# Interface mutations in a minibinder designed against dCTP deaminase

The binder covered a surface of strands and loops on a dCTP deaminase from Hyphomicrobiales, where aromatic and aliphatic side chains lay among charged ones. All structures and binding effects described here were computed, not measured.

Target sequence: MIISSNDLRARFERDADDPKKICLVPGISDDNGNFDQSTGVDLRLGRWFLTLRQSRVSKLPLKQSYESLDKFARSGREYFVPFGKSFILHPGRFVLGITLEWMRLPSDVAAYVTGKSSLGRSGLIIETASGIQSGFSGCLALEMTNVGEIPLEIYPGMKICQLFFHATSDESVYDGSFGGTRKPRLRPISPDSILESLREKQSPAAPLLRF

Starting sequence of the 94-residue helical minibinder: DEDYYEEDKEILKEFKEILKKAKTSTDPKEIINAILLMLALAIQINGKDNSKEVYDDIKKLLKKKSGEFKSDQRVKKFLDRLRFNLLELEKIFQ

Predicted structure:
């Protein structure tokens, strides 16, 4: 169930030490100090960007490869864009951004991110992690792609996406591997023993898994 | 690490300019917006000593402005919310 209106306001207004509080800082609100009365909460674009540059590696394996991913991320280019300046996202390019806001979700609240339709119509697609797990803390990474044909000028501080909060039926604890994240970072791909088993069984001698 | 430390210099410069303007402002909206922006900049500081400096500066400004606007309940409510946000950031980043 989406948490909205007075219920959402109550979650934001809890004491700092309340485990049920939704924290959103700096909490940039309307001129009257209120959050929007809508179901979604706007988030603003931060100032750090990470471009994924082509490396000397011919391909990026999307499996557990901490050393390769780390080397690729280190060869990426970080940009810090001051307020009042802009980042140019060229057609067909991908960039990792981050939200300006820092957040903390209680163990009973998850969230989903969506782009803004006006930005999508200009060719800017926001493809963040589809869900934000309960107990998450940090700034939200933004996977941004220009699918249009014209370079896009994007500005730190602009409203960039919307966040919808959902009450969960059970409580969970976020691992916190990216807890307190303030810059965009590549996430290591977790070990997947099932994938490794399937790759081994694709040989001509073992075409099927046993249950 | 040197790249993070160098960006702290730029962030601190921006922070100090905003703080300077906010100290002399009499417009509650301008002051509130300045403090919101200062909180956003504080989140981006990497150095521990720099982080402590900016949080202490925000605390001092909030105390000063709370005194200046003590009879304005709307502004007081807003400044209390910003103080609350500062306390949350301190627990997380210090």
């Amino acid at each position: 169930m989406i948490i909205s209106s007075n219920d959402l306001r109550a979650r934001f207004e809890r004491d700092a030490d309340d485990p049920k509080k939704i924290c959103l800082v700096p909490g940039i609100s309307d001129d009257n100090g209120n959050f929007d009365q809508s179901t979604g909460v706007d988030l603003r674009l931060g100032r750090w960007f990470l471009t994924l540059r082509q490396s000397r590696v011919s391909k990026l394996p999307l499996k557990q490869s901490y050393e390769s991913l780390d080397k690729f991320a280190r060869s990426g280019r970080e940009y810090f864009v001051p307020f009042g300046k802009s980042f140019i996202l060229h057609p067909g390019r991908f960039v990792l951004g981050i939200t300006l806001e820092w957040m903390r979700l209680p163990s009973d609240v998850a969230a989903y991110v969506t782009g803004k339709s006006s930005l999508g119509r200009s060719g800017l697609i926001i493809e963040t992690a589809s869900g934000i797990q309960s107990g998450f803390s940090g700034c939200l990474a933004l996977e941004m792609t220009n699918v249009g044909e014209i370079p896009l000028e994007i500005y730190p501080g602009m409203k960039i996406c919307q966040l919808f909060f959902h009450a969960t039926s059970d409580e969970s604890v976020y691992d916190g591997s990216f807890g307190g994240t303030r810059k965009p970072r590549l996430r290591p791909i977790s070990p997947d023993s099932i994938l490794e088993s399937l790759r081994e069984k694709q040989s001509p001698a073992a075409p099927l898994l046993r249950f | 690490d040197e790249d993070y430390y160098e960006e702290d210099k730029e962030i601190l410069k921006e922070f100090k300019e905003i703080l300077k303007k906010a100290k002399t402002s009499t417009d509650p909206k301008e002051i509130i917006n300045a403090i919101l922006l200062m909180l956003a900049l504080a989140i981006q500081i990497n150095g521990k000593d720099n982080s402590k400096e900016v949080y202490d500066d925000i605390k001092k400004l909030l105390k000063k402005k709370s005194g200046e606007f003590k009879s304005d309940q709307r502004v007081k409510k807003f400044l209390d919310r910003l103080r609350f946000n500062l306390l949350e950031l301190e627990k997380i980043f210090q």

The binder met this surface with helices 1, 2 and 4. In each round, a script mutated the running best, and the variant replaced it only if predicted to bind better.

## Round 1: K29L

Binder Lys29, in helix 2, grazed target Asp31. Changing it to leucine left the predicted hold on the target neither tighter nor looser. Leu29 rested against target Asn32, while binder Lys77 gained a salt bridge to target Glu13 and binder Arg81 reached target Phe35. These additions brought no evident benefit.

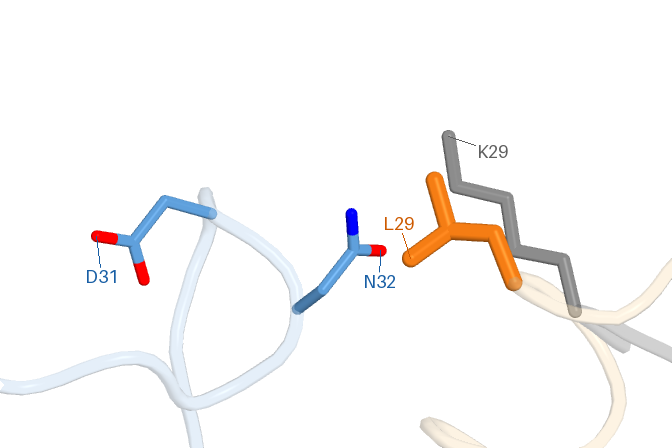
K29L beside target Asp31 and Asn32, with the old side chain in gray, the new one in orange and target residues in blue. The close-ups each come from a single predicted structure, whose polar contacts are dashed; some don't hold up in repeat predictions, and the text doesn't count them.

## Round 2: R74I and F84E

In binder helix 4, Arg74 hydrogen-bonded to target Asn32, and Phe84 lay against target Asp15 and Ala16. With R74I and F84E, the binder was predicted to bind about as before. Ile74 made no lasting contact, and Glu84 sat near the like charge of Asp15. This tolerance suggested that neither original side chain was essential.

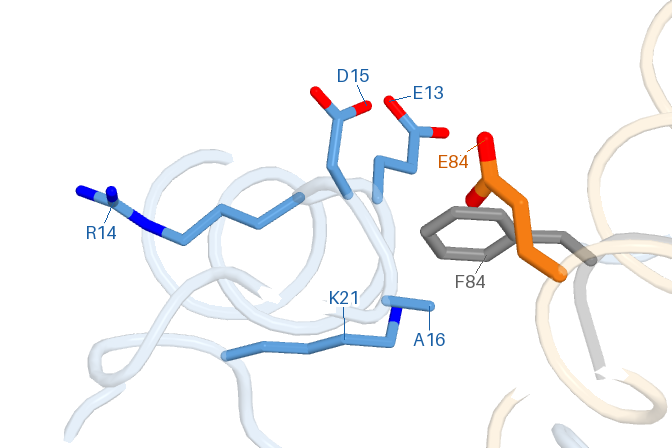
F84E with target Glu13, Asp15, Ala16 and Lys21.

## Round 3: K29R

K29R kept the positive charge on the binder residue that brushed target Asp31. The variant was modelled as about as tight a binder as the running best. Arg29 found no stable partner on the target. Since leucine had also made little difference, the position appeared peripheral.

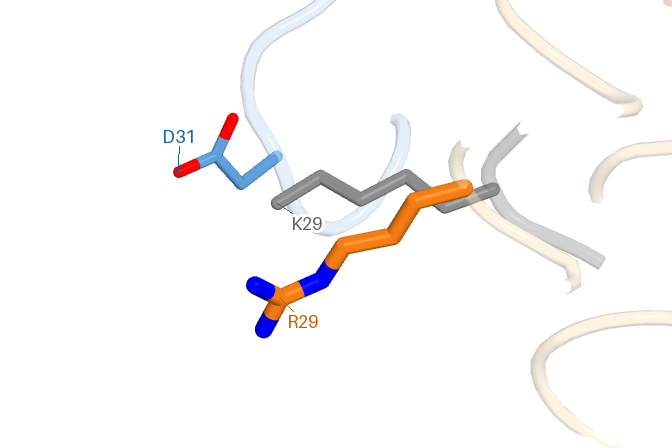
K29R with target Asp31.

## Round 4: N85S and L89F

Binder Asn85 and Leu89, in helix 4, both touched target Val25, and Asn85 hydrogen-bonded to the backbone of target Pro26. N85S with L89F had no clear effect on the predicted hold. Ser85 stayed against Val25 and bonded to the backbone of target Gly27, plausibly replacing the old bond. The larger Phe89 only skimmed Val25.

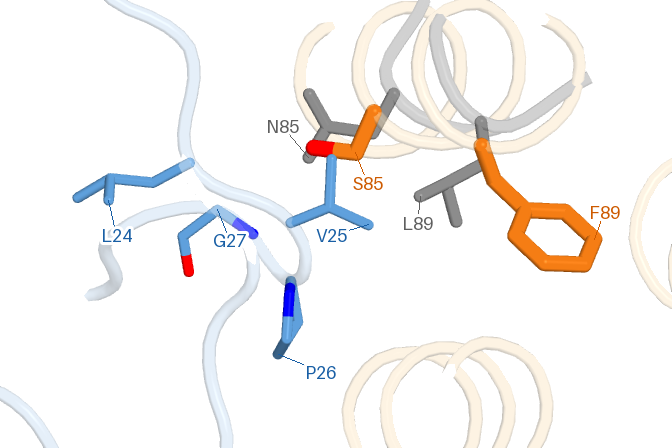
N85S and L89F with target Leu24, Val25, Pro26 and Gly27.

## Round 5: R74K and E88D

R74K and E88D preserved both charges in binder helix 4. Arg74 had bonded to target Asn32, while Glu88 had touched target Ala16 and Cys23 and formed a salt bridge with target Lys21. The variant was predicted to bind more readily and became the running best.

Asp88 kept the salt bridge and the Cys23 contact, whereas Lys74 had no steady partner. Binder Lys91 reached Cys23 and the Ala16 backbone, and binder Arg81 met target Phe35, although some packing on target Val25 and Phe80 was lost. The shorter acid may have seated the helix better, but neither mutation was tested alone.

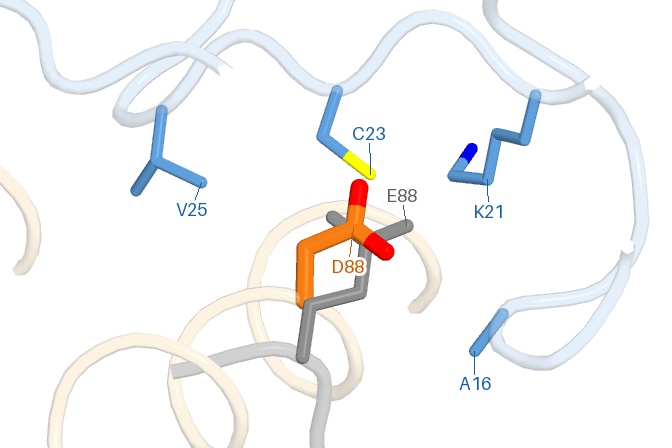
E88D with target Ala16, Lys21, Cys23 and Val25.

## Round 6: F78L and R81L

In binder helix 4, Phe78 lay on target Ser29 and Gly33. Binder Arg81 paired with target Glu13, bonded to the Gly33 backbone and touched target Phe35, but sat near the like charge of target Arg9. With leucine at both positions, predicted affinity roughly matched the running best.

Leu78 contacted target Asn32 and Gly33, and Leu81 leaned on Glu13. Relief of the repulsion from Arg9 may have offset the lost polar bonds.

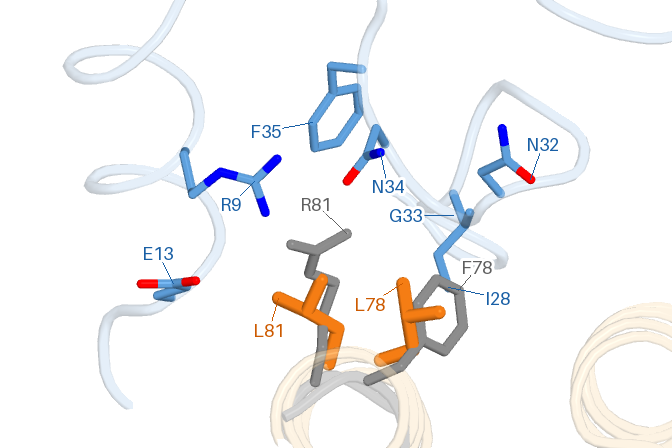
F78L and R81L with target Arg9, Glu13, Asn32, Gly33 and Phe35.

## Round 7: E7V and D88M

Binder Glu7, in helix 1, touched target Trp48 and paired with target Lys183, while binder Asp88 engaged target Lys21 and Cys23. Replacing these acids through E7V and D88M left the computed hold about the same.

Val7 lay against target Trp48 and Phe80, and Met88 against target Cys23 and Trp102. New nonpolar packing may have compensated for the missing salt bridges, or one mutation may have masked the other.

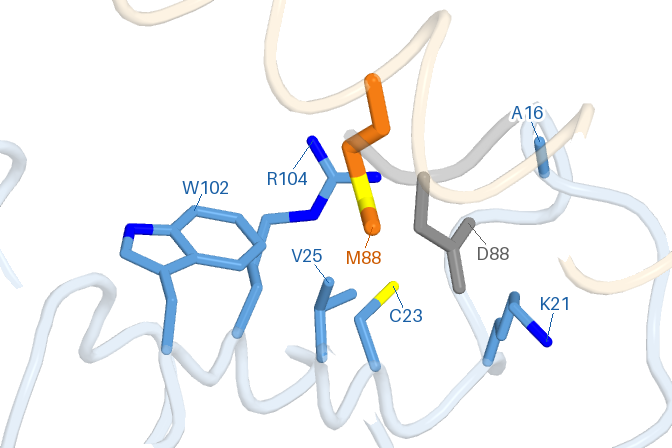
D88M with target Lys21, Cys23 and Trp102.

## Round 8: L41A and I43P

In binder helix 2, Leu41 touched target Phe83, and Ile43 nestled against target Val25, Trp102 and Arg182. With L41A and I43P, the binder was expected to bind less readily.

Ala41 only grazed target Arg47. Pro43 retained a backbone hydrogen bond to Arg182 but none of the isoleucine's packing. Lost hydrophobic contact and proline's tendency to distort helices were both plausible causes.

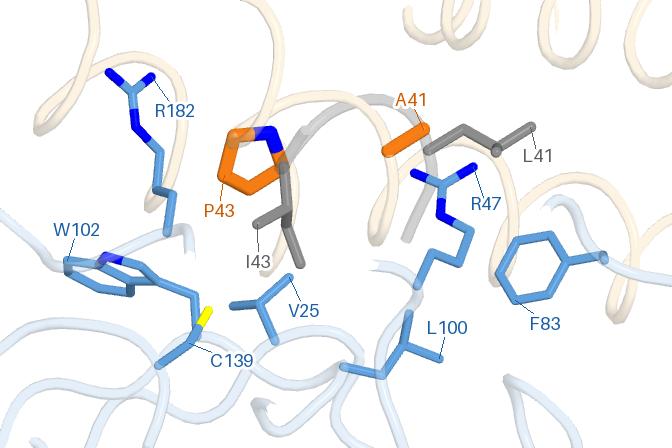
L41A and I43P with target Val25, Arg47, Phe83, Trp102 and Arg182.

## Round 9: A40G and L41F

Binder Ala40 sat against target Leu100, and its helix 2 neighbour Leu41 against target Phe83. A40G with L41F gave a far looser predicted binder than the running best. It could not be placed reliably on the target, so no contacts explained the result. Glycine may have destabilized the helix, or the aromatic ring may have crowded the interface.

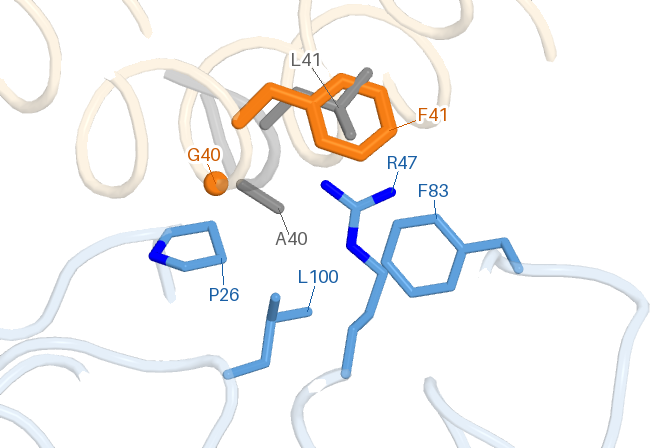
A40G and L41F with target Pro26, Arg47, Phe83 and Leu100.

## Round 10: D88R

D88R reversed the charge of binder Asp88, which touched target Cys23 and paired with target Lys21. The predicted hold became far looser, and the binding geometry was uncertain. Arginine probably turned attraction to Lys21 into repulsion, a penalty that the uncharged methionine of round 7 would have escaped.

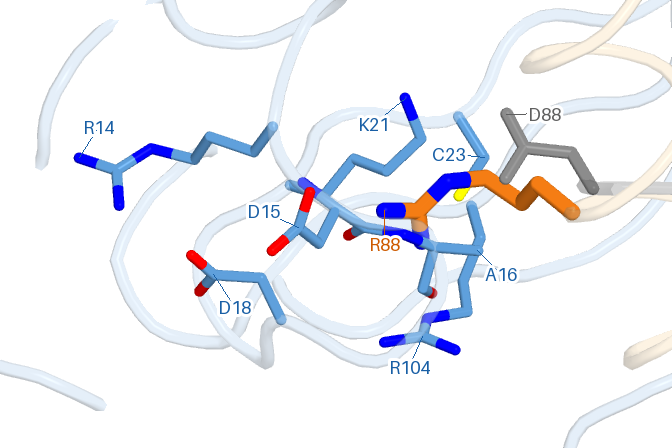
D88R laid onto the earlier design's pose, with target Ala16, Lys21, Cys23 and Arg104.

## Round 11: L37P and Q44H

In binder helix 2, Leu37 rested on target Phe83, and Gln44 hydrogen-bonded to target Arg47. Carrying L37P and Q44H, the binder was predicted to bind less readily.

Pro37 scarcely reached Phe83, and His44 lost the bond to Arg47, only brushing target Leu100 and Arg182. Either loss could have mattered, as could strain from a proline within the helix.

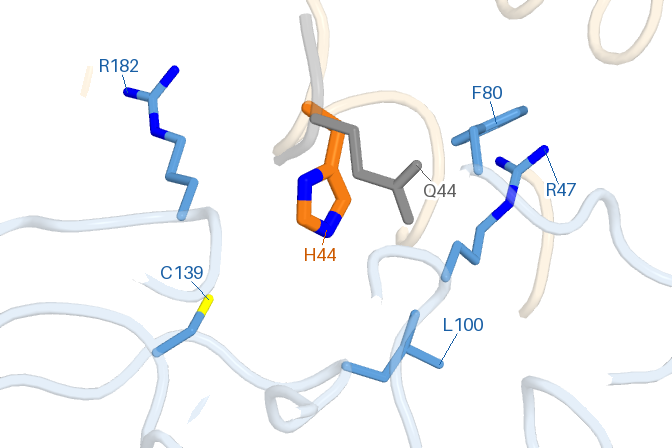
Q44H with target Arg47, Leu100 and Arg182.

## Round 12: E14Y and L89G

Binder Glu14, in helix 1, formed a salt bridge with target Arg47, and binder Leu89 lightly touched target Val25. The variant with E14Y and L89G was computed to bind far more loosely than the running best, and no dependable complex emerged. Removal of the charge pair and weakening of helix 4 by glycine were possible reasons that this round could not separate.

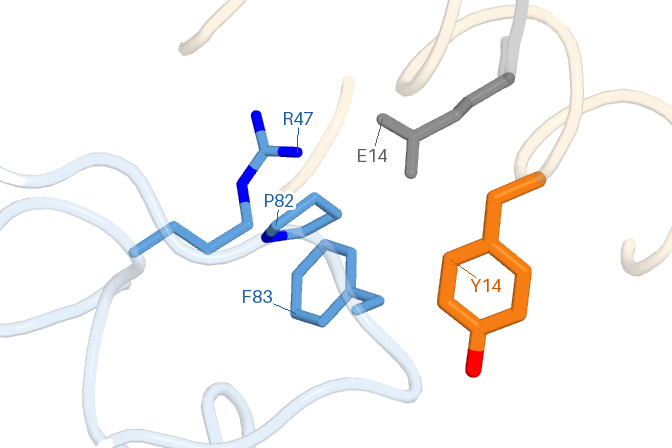
E14Y with target Arg47, Pro82 and Phe83.

## Round 13: F78I and D88N

Binder Phe78 contacted target Ser29 and Gly33, and binder Asp88 contacted target Lys21 and Cys23. Together, F78I and D88N loosened the predicted hold.

Ile78 made no persistent contact, and Asn88 touched only target Ala16. Asparagine gave up the salt bridge without the nonpolar packing that methionine had supplied, which may explain the decline, although the branched isoleucine could also have contributed.

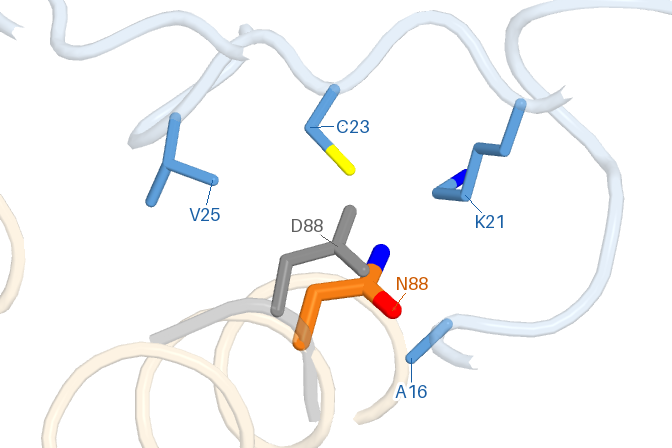
D88N with target Ala16, Lys21, Cys23 and Val25.

## Round 14: F84I and D88R

In the running best, Phe84 only skimmed target Glu13, while Asp88 was paired with target Lys21. With F84I and D88R, the binder was expected to bind far less readily and had no well-defined placement. D88R alone had produced a similar result, so the charge reversal was probably sufficient.

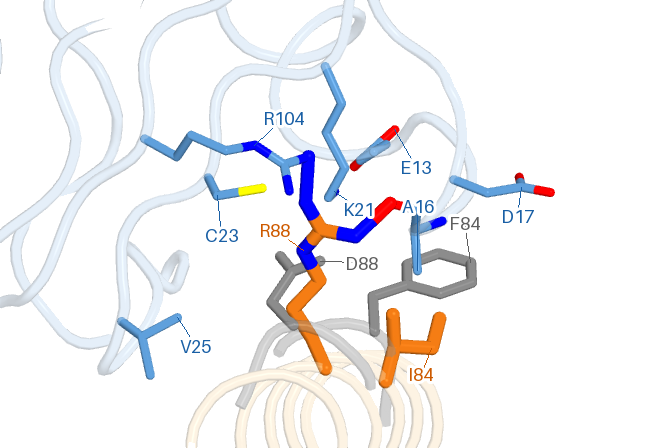
F84I and D88R with target Glu13, Ala16, Lys21, Cys23 and Arg104.

## Round 15: R81L and L87R

Binder Arg81 engaged target Glu13, Gly33 and Phe35, and Leu87, further along helix 4, grazed target Ala16. R81L with L87R gave a looser predicted binder than the running best.

Leu81 kept only the Phe35 contact, Arg87 still just reached Ala16, and binder Lys91 lost its contacts with target Ala16, Cys23 and Trp102. Because R81L had been tolerated in round 6, L87R or the combination was the likelier cause.

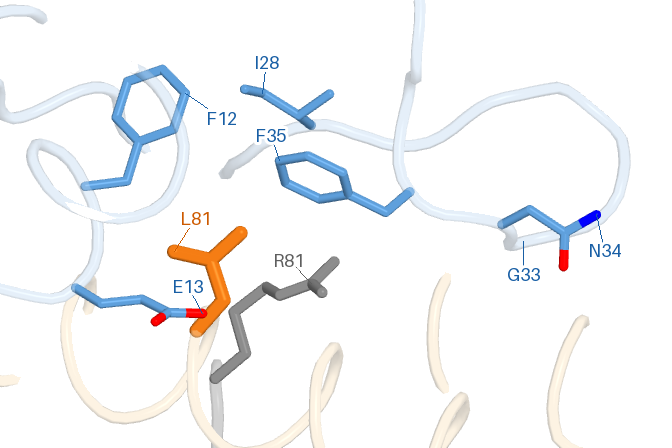
R81L with target Glu13, Ile28, Gly33 and Phe35.

## Round 16: E7R and K77R

Binder Glu7 lay against target Trp48 and formed a salt bridge with target Lys183, whereas binder Lys77, in helix 4, had no regular target contact. E7R with K77R made the predicted hold far tighter, and the variant became the running best.

Arg7 packed against target Trp48 and Phe80, while Arg77 remained unengaged. Binder Asn85 regained target Val25 and moved its hydrogen bond to the backbone of target Leu24, and binder Phe93 met target Trp102. Arginine's flat, cationic group suits aromatic rings and offers an attraction that valine lacked in round 7. This made E7R the more plausible contributor, although it was not isolated.

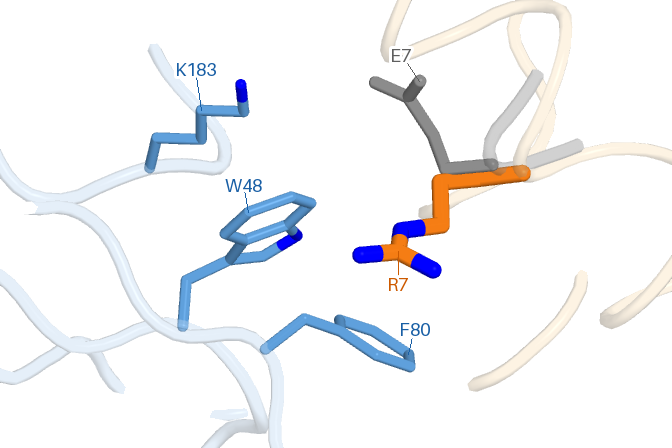
E7R with target Trp48, Phe80 and Lys183.

## Round 17: I92A

Binder Ile92, near the end of helix 4, touched target Trp102 and Arg104. With I92A, the binder was predicted to bind more readily, and the mutation was kept.

Ala92 remained against Trp102, which binder Leu89 now also reached, and binder Phe93 gained contact with target Gly179. The smaller side chain probably let its neighbours settle closer around the tryptophan.

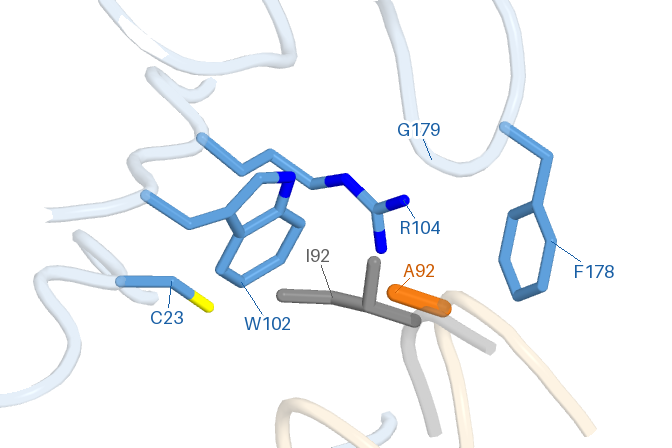
I92A with target Trp102, Arg104 and Gly179.

## The final design

The best design overall came from round 17. It carried E7R, R74K, K77R, E88D and I92A, had a confidently modelled interface, and was predicted to bind far better than the starting design.

Final sequence: DEDYYERDKEILKEFKEILKKAKTSTDPKEIINAILLMLALAIQINGKDNSKEVYDDIKKLLKKKSGEFKSDQKVKRFLDRLRFNLLDLEKAFQ

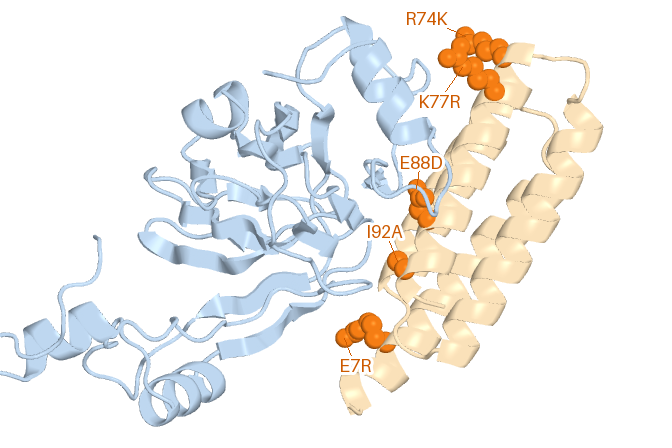
The final complex, with the target in pale blue, the binder in pale orange and side chains that differ from the start as orange spheres.

## What the predictions favored

In binder helix 2, the predictions favored keeping Leu37 on target Phe83, Ala40 on target Pro26 and Leu100, and Ile43 among target Val25, Trp102 and Arg182. Hydrogen bonds from binder Gln44 to target Arg47, and from the binder backbone to Arg182, accompanied this packing. In helix 1, the favored design placed arginine at position 7 against target Trp48 and Phe80, and an acid at position 14 opposite Arg47. The evidence for both helices came from paired mutations.

In binder helix 4, the predictions favored a short acid at position 88 facing target Lys21, and a small residue at position 92 with Leu89 and Phe93 around target Trp102. Asparagine or serine at position 85 could bond to the target backbone, and binder positions 29, 74 and 84 were more permissive. The predictions argued most directly against a positive charge at position 88. They also disfavored every variant that put proline or glycine into an interface helix, though each of those carried a second mutation.